# Editing a nanobody against a STAS domain-containing protein

The starting design is a 123-residue nanobody (VHH) modelled against a largely helical face of a STAS domain-containing protein from Enterobacterales.

Target sequence: MSDQLRWELKAEQLCLIGELERETLLPLWQQRELVMERVESIDVSALERVDSGGLALLVHLRQIAIRHGRKPRFTGINDKLNSLIALYNLQKIISSSD

Starting design: QVQLQESGGGLVQAGSSLRLACAATGSGGILVHIGWYRQAPGKQRGMVAIIIFGDVPDYADSVKGRFTISRDNAKNTVYLQMNSLKPEDTATYYCHAYIHYLTDDGVEEYDYWGQGTQVTVSS

The predicted pose of the binder on its target:
């Protein structure tokens, strides 16, 4: 239960909650097209853990939003997630200003 | 660039097993998913089984419990073990890879397909 991924859609903001990891990401992957249909921002502030698979999914969700003509913003990036982003050279892809 | 080569198809009777292999050559990028799609005559190409982000399997409902996807990273090869085959599994099976390449200011996305291998299941 506490080791699961949940999400909420609040208008045009997708809020990700809990753990975004290889063990938890599949339900969001399966619904990715429906979930991202109208999303303009992704709030990651309630993510407790993210691994490299989770990070790759964030990149993919961004690409879905771009296909819909949007430039999604990421909000709530904490220091741990920022370090993982830097480790994989994704700072220009996943940043609060983009 | 990535090249994909399928093998292991054939003609079998219902209830039999087959193992497909997809050898990948080439390099680079973030592997979004790799796996197997199939297309029967007059039908749309559909996902059978894929490995997402190198590690997470996802299966079509029609094959769950019968098919198993696996990956041998040392050989850069993806396998599809197909058990309890049914005539409805008759199709051309294609290996597919979807890859993101990071650029200076973005992501480039590429789909790679194999040539396909025929699987025919007779009743």
């Amino acid at each position: 239960m506490s080791d699961q991924l949940r999400w909420e859609l609040k208008a045009e903001q997708l809020c990700l909650i809990g753990e975004l990891e290889r063990e938890t990401l599949l339900p969001l992957w399966q619904q990715r097209e429906l979930v991202m249909e109208r999303v303009e921002s992704i709030d990651v502030s309630a993510l407790e853990r993210v691994d490299s698979g989770g990070l790759a999914l964030l990149v993919h969700l961004r690409q879905i939003a771009i296909r819909h003509g949007r430039k999604p913003r990421f909000t709530g990036i904490n220091d741990k997630l920022n370090s993982l982003i830097a480790l994989y050279n994704l700072q220009k892809i996943i940043s609060s200003s983009d | 660039q990535v090249q994909l080569q399928e093998s292991g198809g054939g003609l079998v009777q219902a209830g039999s097993s087959l193992r497909l292999a997809c050898a990948a050559t080439g390099s680079g990028g973030i592997l979004v998913h790799i796996g197997w799609y199939r297309q029967a005559p007059g039908k749309q190409r559909g996902m059978v089984a894929i490995i997402i982000f190198g590690d997470v399997p996802d299966y079509a409902d029609s094959v769950k419990g019968r098919f198993t996807i696996s990956r041998d990273n040392a050989k850069n090869t993806v396998y599809l073990q197909m058990n309890s085959l049914k005539p409805e599994d008759t199709a051309t099976y294609y290996c597919h890879a979807y890859i993101h390449y990071l650029t200076d200011d973005g992501v480039e996305e590429y789909d790679y397909w194999g040539q396909g291998t025929q699987v025919t299941v007779s009743s």

Residues are numbered sequentially along each chain, without an antibody numbering scheme. The binder's CDR1 and CDR2 loops gather around target Trp29, with CDR2 also reaching target Arg22, Leu25, Leu26, Gln30, Ala56 and Leu57. CDR3 lies across target Val59, His60 and Gln63 and extends to a target loop bearing Leu90 and Ile93.

All structures and binding effects here are computed and would need confirmation by experiment. Each trial edits the working design, the best binder up to that point.

## Trial 1: p.Asp58Lys and p.Asp104Glu

Binder Asp58, in CDR2, rests against target Leu26 and hydrogen-bonds to target Gln30, while Asp104, in CDR3, only grazes target Lys92. The variant with lysine and glutamate here is expected to bind far less avidly than the working design, and is dropped. No reliable bound structure emerges. Reversing the charge at 58 may break the hydrogen bond, but the two edits cannot be judged separately.

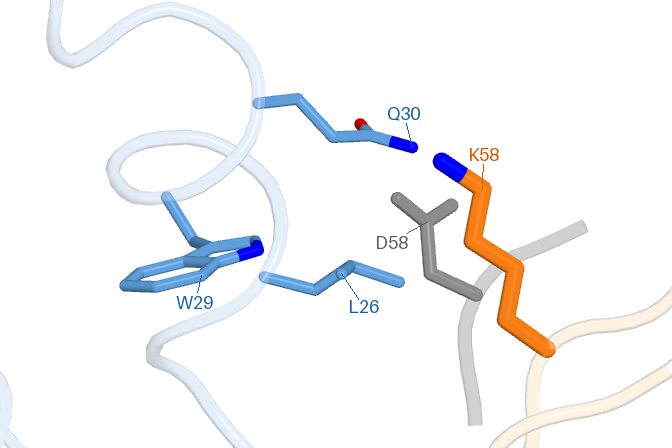
The p.Asp58Lys edit near target Leu26, Trp29 and Gln30, with the old side chain gray, the new one orange and target residues blue. The close-ups each come from a single predicted structure, whose polar contacts are dashed; only those that persist from model to model count as bonds in the text.

## Trial 2: p.Gly106Phe

Binder Gly106, in CDR3, makes marginal contact with target Ile93. Given phenylalanine here, the binder is predicted to bind better, and this variant becomes the working design. The ring itself scarcely reaches Ile93, but neighboring binder Asp105 now lies against target Lys92. Replacing a flexible glycine may steady the loop in a useful shape.

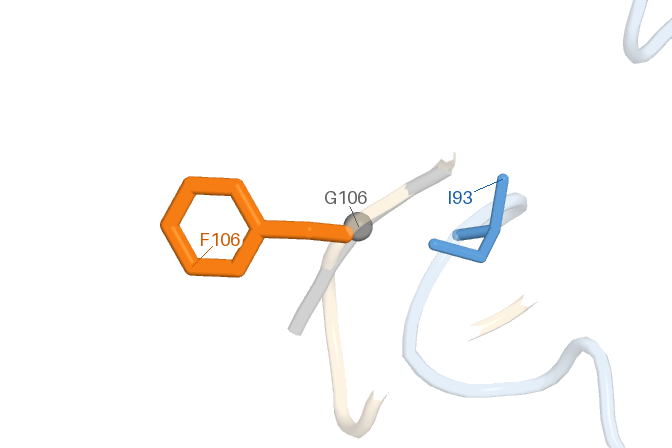
The p.Gly106Phe edit beside target Ile93.

## Trial 3: p.His33Pro

Binder His33, in CDR1, sits against target Trp29. With proline in place, predicted binding falls, so histidine stays. Proline still meets Trp29, but the surrounding contacts shift: binder Val32 loses target Trp29 and His60, Phe53 exchanges target Leu25 for His60, and Ile50 and Ile52 gain target Trp29 and Leu25, respectively. Proline's constrained backbone may displace the adjoining residues.

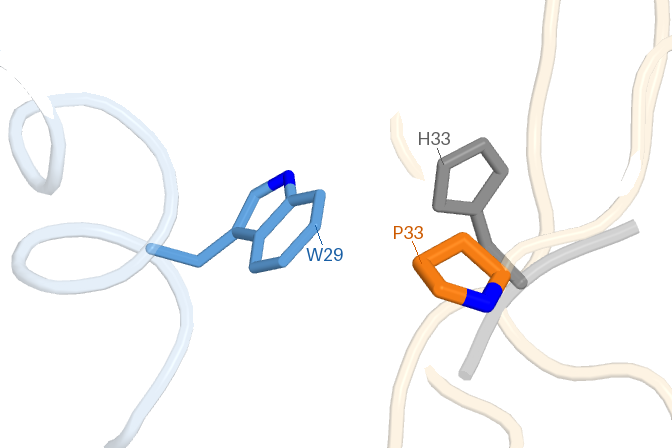
The p.His33Pro edit beside target Trp29.

## Trial 4: p.Val107Gln

Binder Val107, in CDR3, nestles against target Gln63 and Ile93. In the model, glutamine appears to impair binding, and it is not kept. It loses Ile93 and only brushes Gln63, while binder Leu102 parts from target Leu90 and His100 from target Val59. A flexible polar side chain probably fills this partly hydrophobic site less well than a branched aliphatic one.

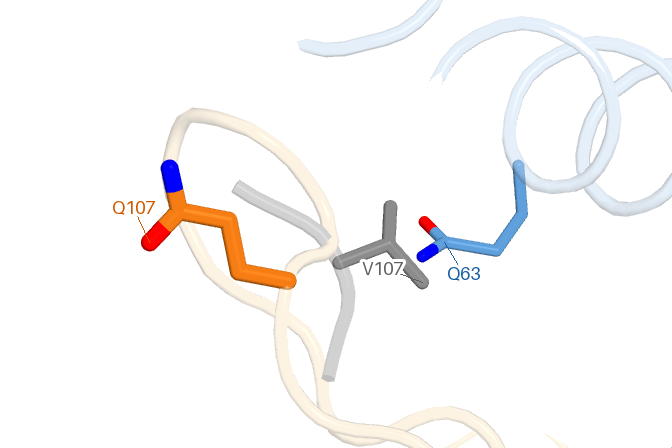
The p.Val107Gln edit near target Gln63, with the old binder superimposed on the new pose.

## Trial 5: p.Val32Glu and p.Val107Ile

Binder Val32, in CDR1, touches target Trp29 and His60, and Val107 touches target Gln63 and Ile93. Our model suggests that glutamate and isoleucine together enhance recognition of the target, and both enter the working design.

Glu32 gives up Trp29 but adds a hydrogen bond to His60, while Ile107 keeps both of valine's partners. Binder Ile50 gains target Trp29, His100 draws away from target Val59 and His60, and Glu109 loses its hydrogen bond to target Gln63. The new polar pairing, the extra hydrophobic bulk at 107, or both could account for the gain.

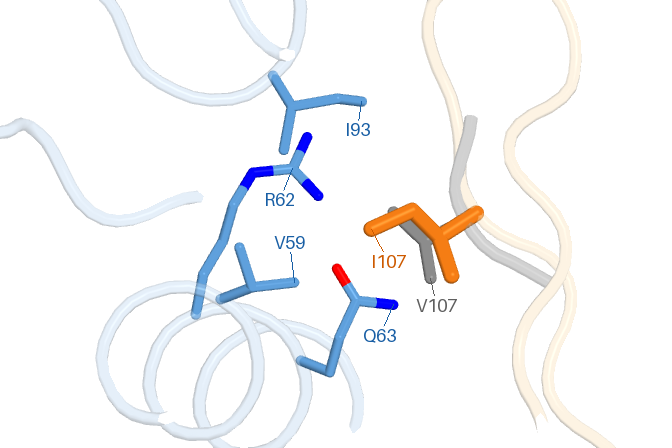
The p.Val107Ile edit among target Val59, Arg62, Gln63 and Ile93.

## Trial 6: p.Phe53Pro

Binder Phe53, in CDR2, is surrounded by target Leu25, Trp29, Gly53, Ala56 and Leu57. Grafting proline onto the working design is predicted to loosen its grip sharply, and the edit is discarded. The model finds no convincing placement for this variant. Proline probably leaves the hydrophobic pocket unfilled, and it may also distort the loop.

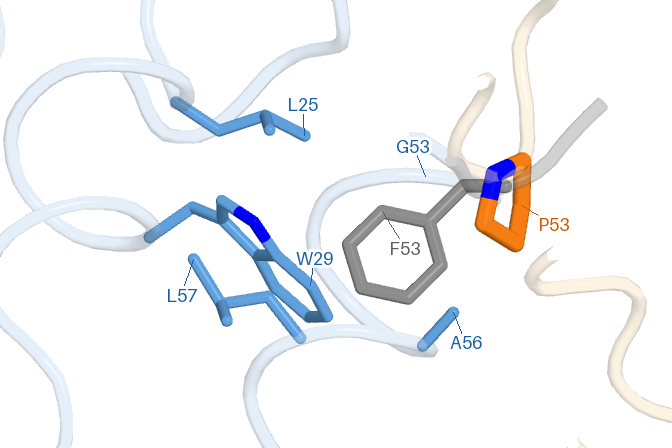
The p.Phe53Pro edit among target Leu25, Trp29, Gly53, Ala56 and Leu57, with the variant overlaid on the earlier pose.

## Trial 7: p.Ile52Val

Binder Ile52, in CDR2, leans on target Trp29. The valine variant is predicted to bind much less avidly than the working design, so isoleucine remains. The variant's position on the target is uncertain. The effect is large for the removal of one methylene group, which suggests that the fit against the tryptophan depends closely on side-chain shape.

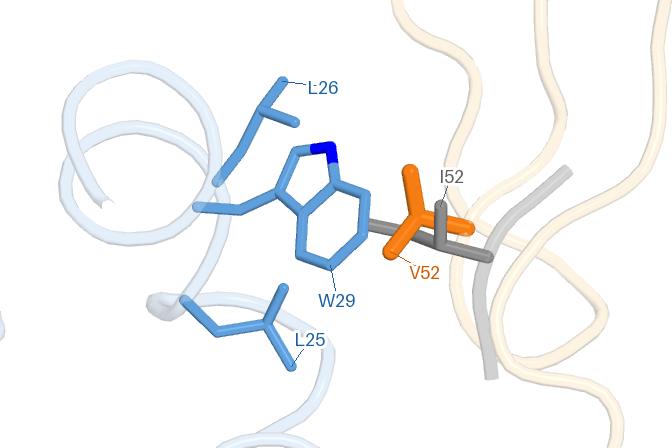
The p.Ile52Val edit near target Leu25, Leu26 and Trp29.

## Trial 8: p.Leu102Phe

In the working design, binder Leu102 in CDR3 contacts target Ile93. If given phenylalanine, the binder is expected to bind far worse, and the edit is set aside. The ring meets target Leu90 instead. Binder Asp105 loses target Lys92 and Phe53 loses target Gly53, although Glu109 regains its hydrogen bond to target Gln63. The bulkier side chain may push CDR3 out of register with the target loop.

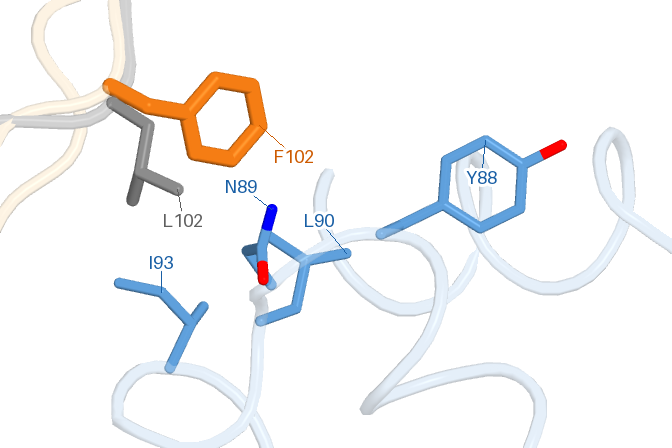
The p.Leu102Phe edit near target Tyr88, Asn89, Leu90 and Ile93.

## Trial 9: p.Asp55Leu

Binder Asp55, in CDR2, forms a salt bridge with target Arg22. With leucine in place, predicted binding falls steeply, and aspartate is retained. No dependable complex is obtained. Leucine is similar in size but cannot pair with the arginine's positive charge, so loss of the salt bridge is the likely cause.

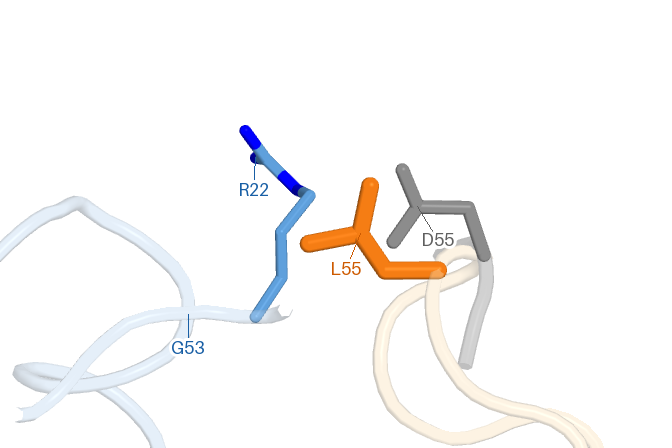
The p.Asp55Leu edit near target Arg22 and Gly53, with the variant overlaid on the earlier pose.

## Trial 10: p.Tyr98Phe and p.Asp105Ser

In CDR3, binder Tyr98 abuts target His60 and Asp105 abuts target Lys92. Phenylalanine and serine together appear to impair modelled binding, and neither is carried forward. Phe98 preserves the His60 contact, whereas Ser105 leaves Lys92 and only skims target Ile93. Removing a negative charge beside the lysine is a plausible cause, though the missing tyrosine hydroxyl may also matter.

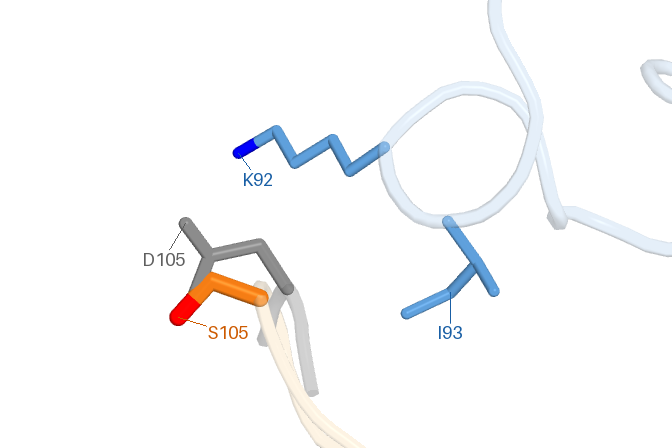
The p.Asp105Ser edit near target Lys92 and Ile93.

## Trial 11: p.Ile50Glu and p.Asp105Asn

Binder Ile50, in CDR2, lies against target Trp29, and Asp105 against target Lys92. Our model suggests that glutamate and asparagine here severely hinder recognition, so the working design stands. The variant cannot be placed with confidence. One edit brings a charge into the hydrophobic cluster around the tryptophan and the other removes a charge near the lysine; either could be responsible.

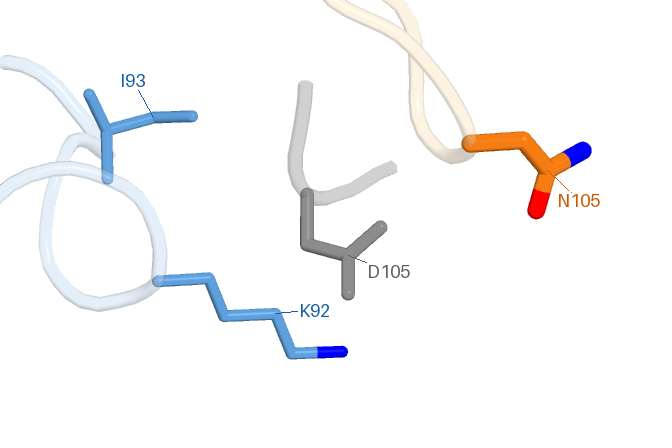
The p.Asp105Asn edit near target Lys92 and Ile93, with the variant overlaid on the earlier pose.

## Trial 12: p.Ile52Arg

This trial returns to binder Ile52 and its contact with target Trp29. Substituting arginine is expected to weaken the binder's grip greatly, and the edit is rejected. Again, no trustworthy binding arrangement results. Since both a smaller aliphatic residue and a long charged one fare badly, the site seems to need hydrophobic bulk close to isoleucine's.

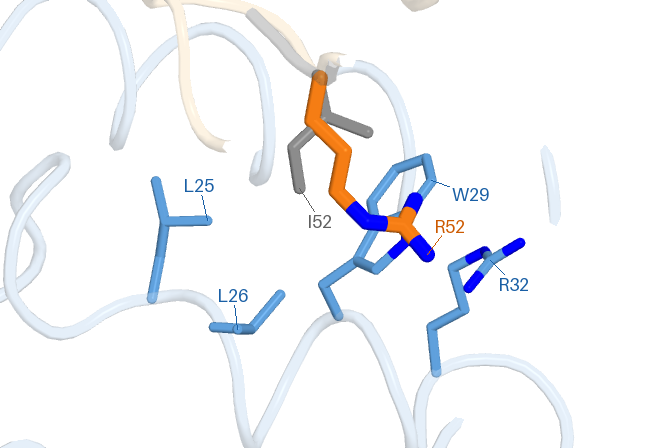
The p.Ile52Arg edit near target Leu25, Leu26, Trp29 and Arg32, with the variant overlaid on the earlier pose.

## Trial 13: p.Asp105Pro

Binder Asp105, which contacts target Lys92, is now edited alone. The proline variant is computed to bind far less avidly than the working design and is not pursued. Its bound position is unresolved. Serine, asparagine and proline all remove the charge beside the lysine, which may be a shared cost, but proline could also bend CDR3 unfavorably.

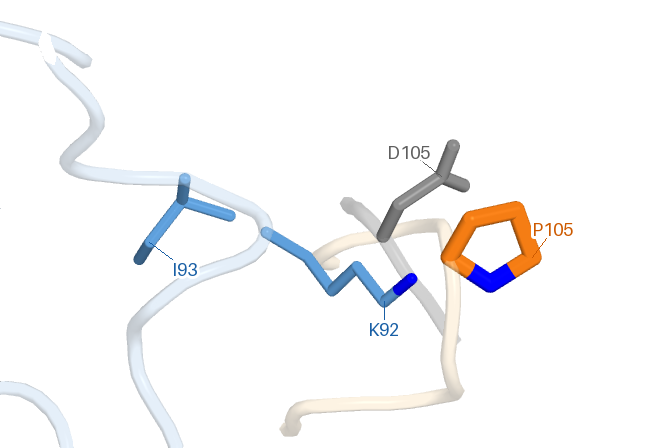
The p.Asp105Pro edit near target Lys92 and Ile93.

## Trial 14: p.Phe53Tyr

Tyrosine adds a hydroxyl to binder Phe53, whose ring sits among target Leu25, Trp29, Gly53, Ala56 and Leu57. With this edit, the binder is predicted to bind much worse, so phenylalanine stays. The model yields no credible complex. The pocket may lack room or a polar partner for the hydroxyl. Together with the proline result, this points to a snug fit for an unsubstituted ring.

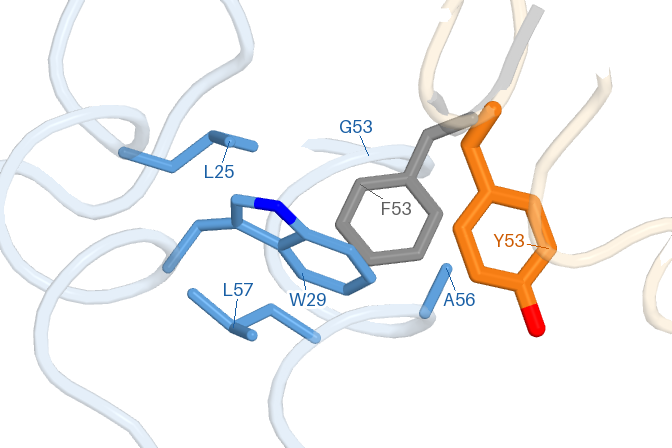
The p.Phe53Tyr edit among target Leu25, Trp29, Gly53, Ala56 and Leu57, with the variant overlaid on the earlier pose.

## Trial 15: p.Val56Leu

Binder Val56, in CDR2, rests on target Arg22. With leucine in place, predicted binding stays about level, and the working design keeps valine. Leucine contacts target Leu25 instead of Arg22, so one packing contact appears to compensate for the other.

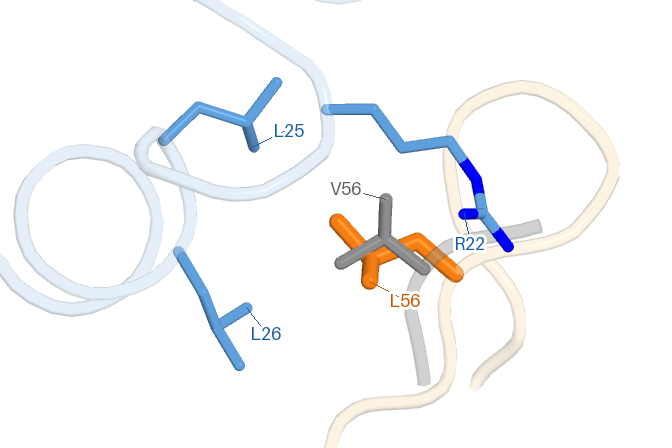
The p.Val56Leu edit near target Arg22, Leu25 and Leu26.

## Trial 16: p.His100Leu

Binder His100, in CDR3, has had only glancing contact with target Val59 since trial 5. Leucine appears to improve modelled binding and joins the working design. It hardly reaches Val59 either, but binder Glu109 recovers its hydrogen bond to target Gln63. The benefit may be indirect, through the shape of CDR3, since leucine's own contacts do not explain it.

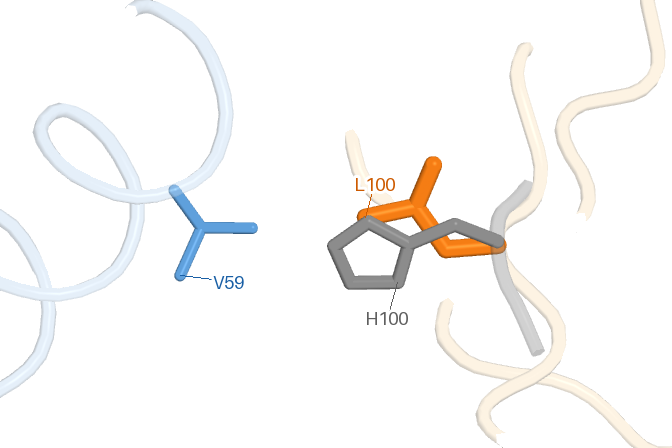
The p.His100Leu edit beside target Val59.

## The final design

The best design carries p.Val32Glu, p.His100Leu, p.Gly106Phe and p.Val107Ile. It is predicted to bind far better than the starting design, and its interface is modelled with confidence.

Final sequence: QVQLQESGGGLVQAGSSLRLACAATGSGGILEHIGWYRQAPGKQRGMVAIIIFGDVPDYADSVKGRFTISRDNAKNTVYLQMNSLKPEDTATYYCHAYILYLTDDFIEEYDYWGQGTQVTVSS

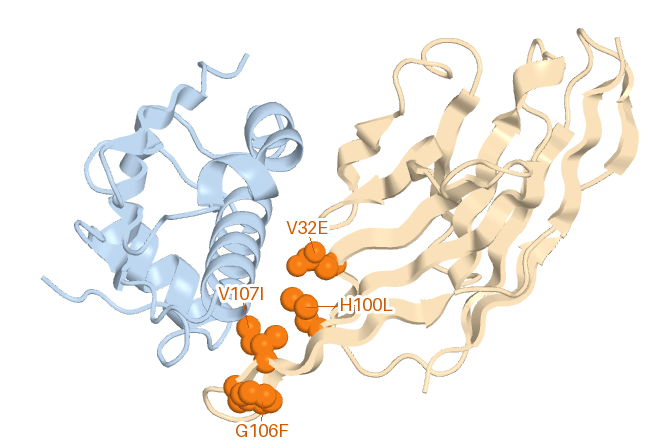
The whole final complex, with the target pale blue, the binder pale orange and side chains that differ from the start as orange spheres.

## What this target wants from a binder

The predictions favor a closely fitted hydrophobic core around target Trp29, formed by binder His33, Ile50, Ile52 and Phe53. Phenylalanine at 53 and isoleucine at 52 look especially hard to replace, whereas position 56 accepts valine or leucine.

Around this core, the favored design presents acidic side chains. Binder Asp55 forms a salt bridge with target Arg22, Glu32 hydrogen-bonds to target His60, Asp58 hydrogen-bonds to target Gln30, and Asp105 lies against target Lys92. Binder Glu109 both hydrogen-bonds to target Gln63 and forms a salt bridge with target Arg67. Of these positions, only 55 and 105 are tested by single edits.

In CDR3, the predictions favor branched aliphatic residues: leucine at 102 against target Leu90 and Ile93, and isoleucine or valine at 107 against target Gln63 and Ile93. Leu100 and Phe106 also help predicted binding, despite little direct contact.

The predictions argue against proline at 33, 53 or 105, a smaller or charged residue at 52, a hydroxyl on the ring at 53, an aromatic ring at 102, glutamine at 107, and removing the negative charges that face target Arg22 and Lys92.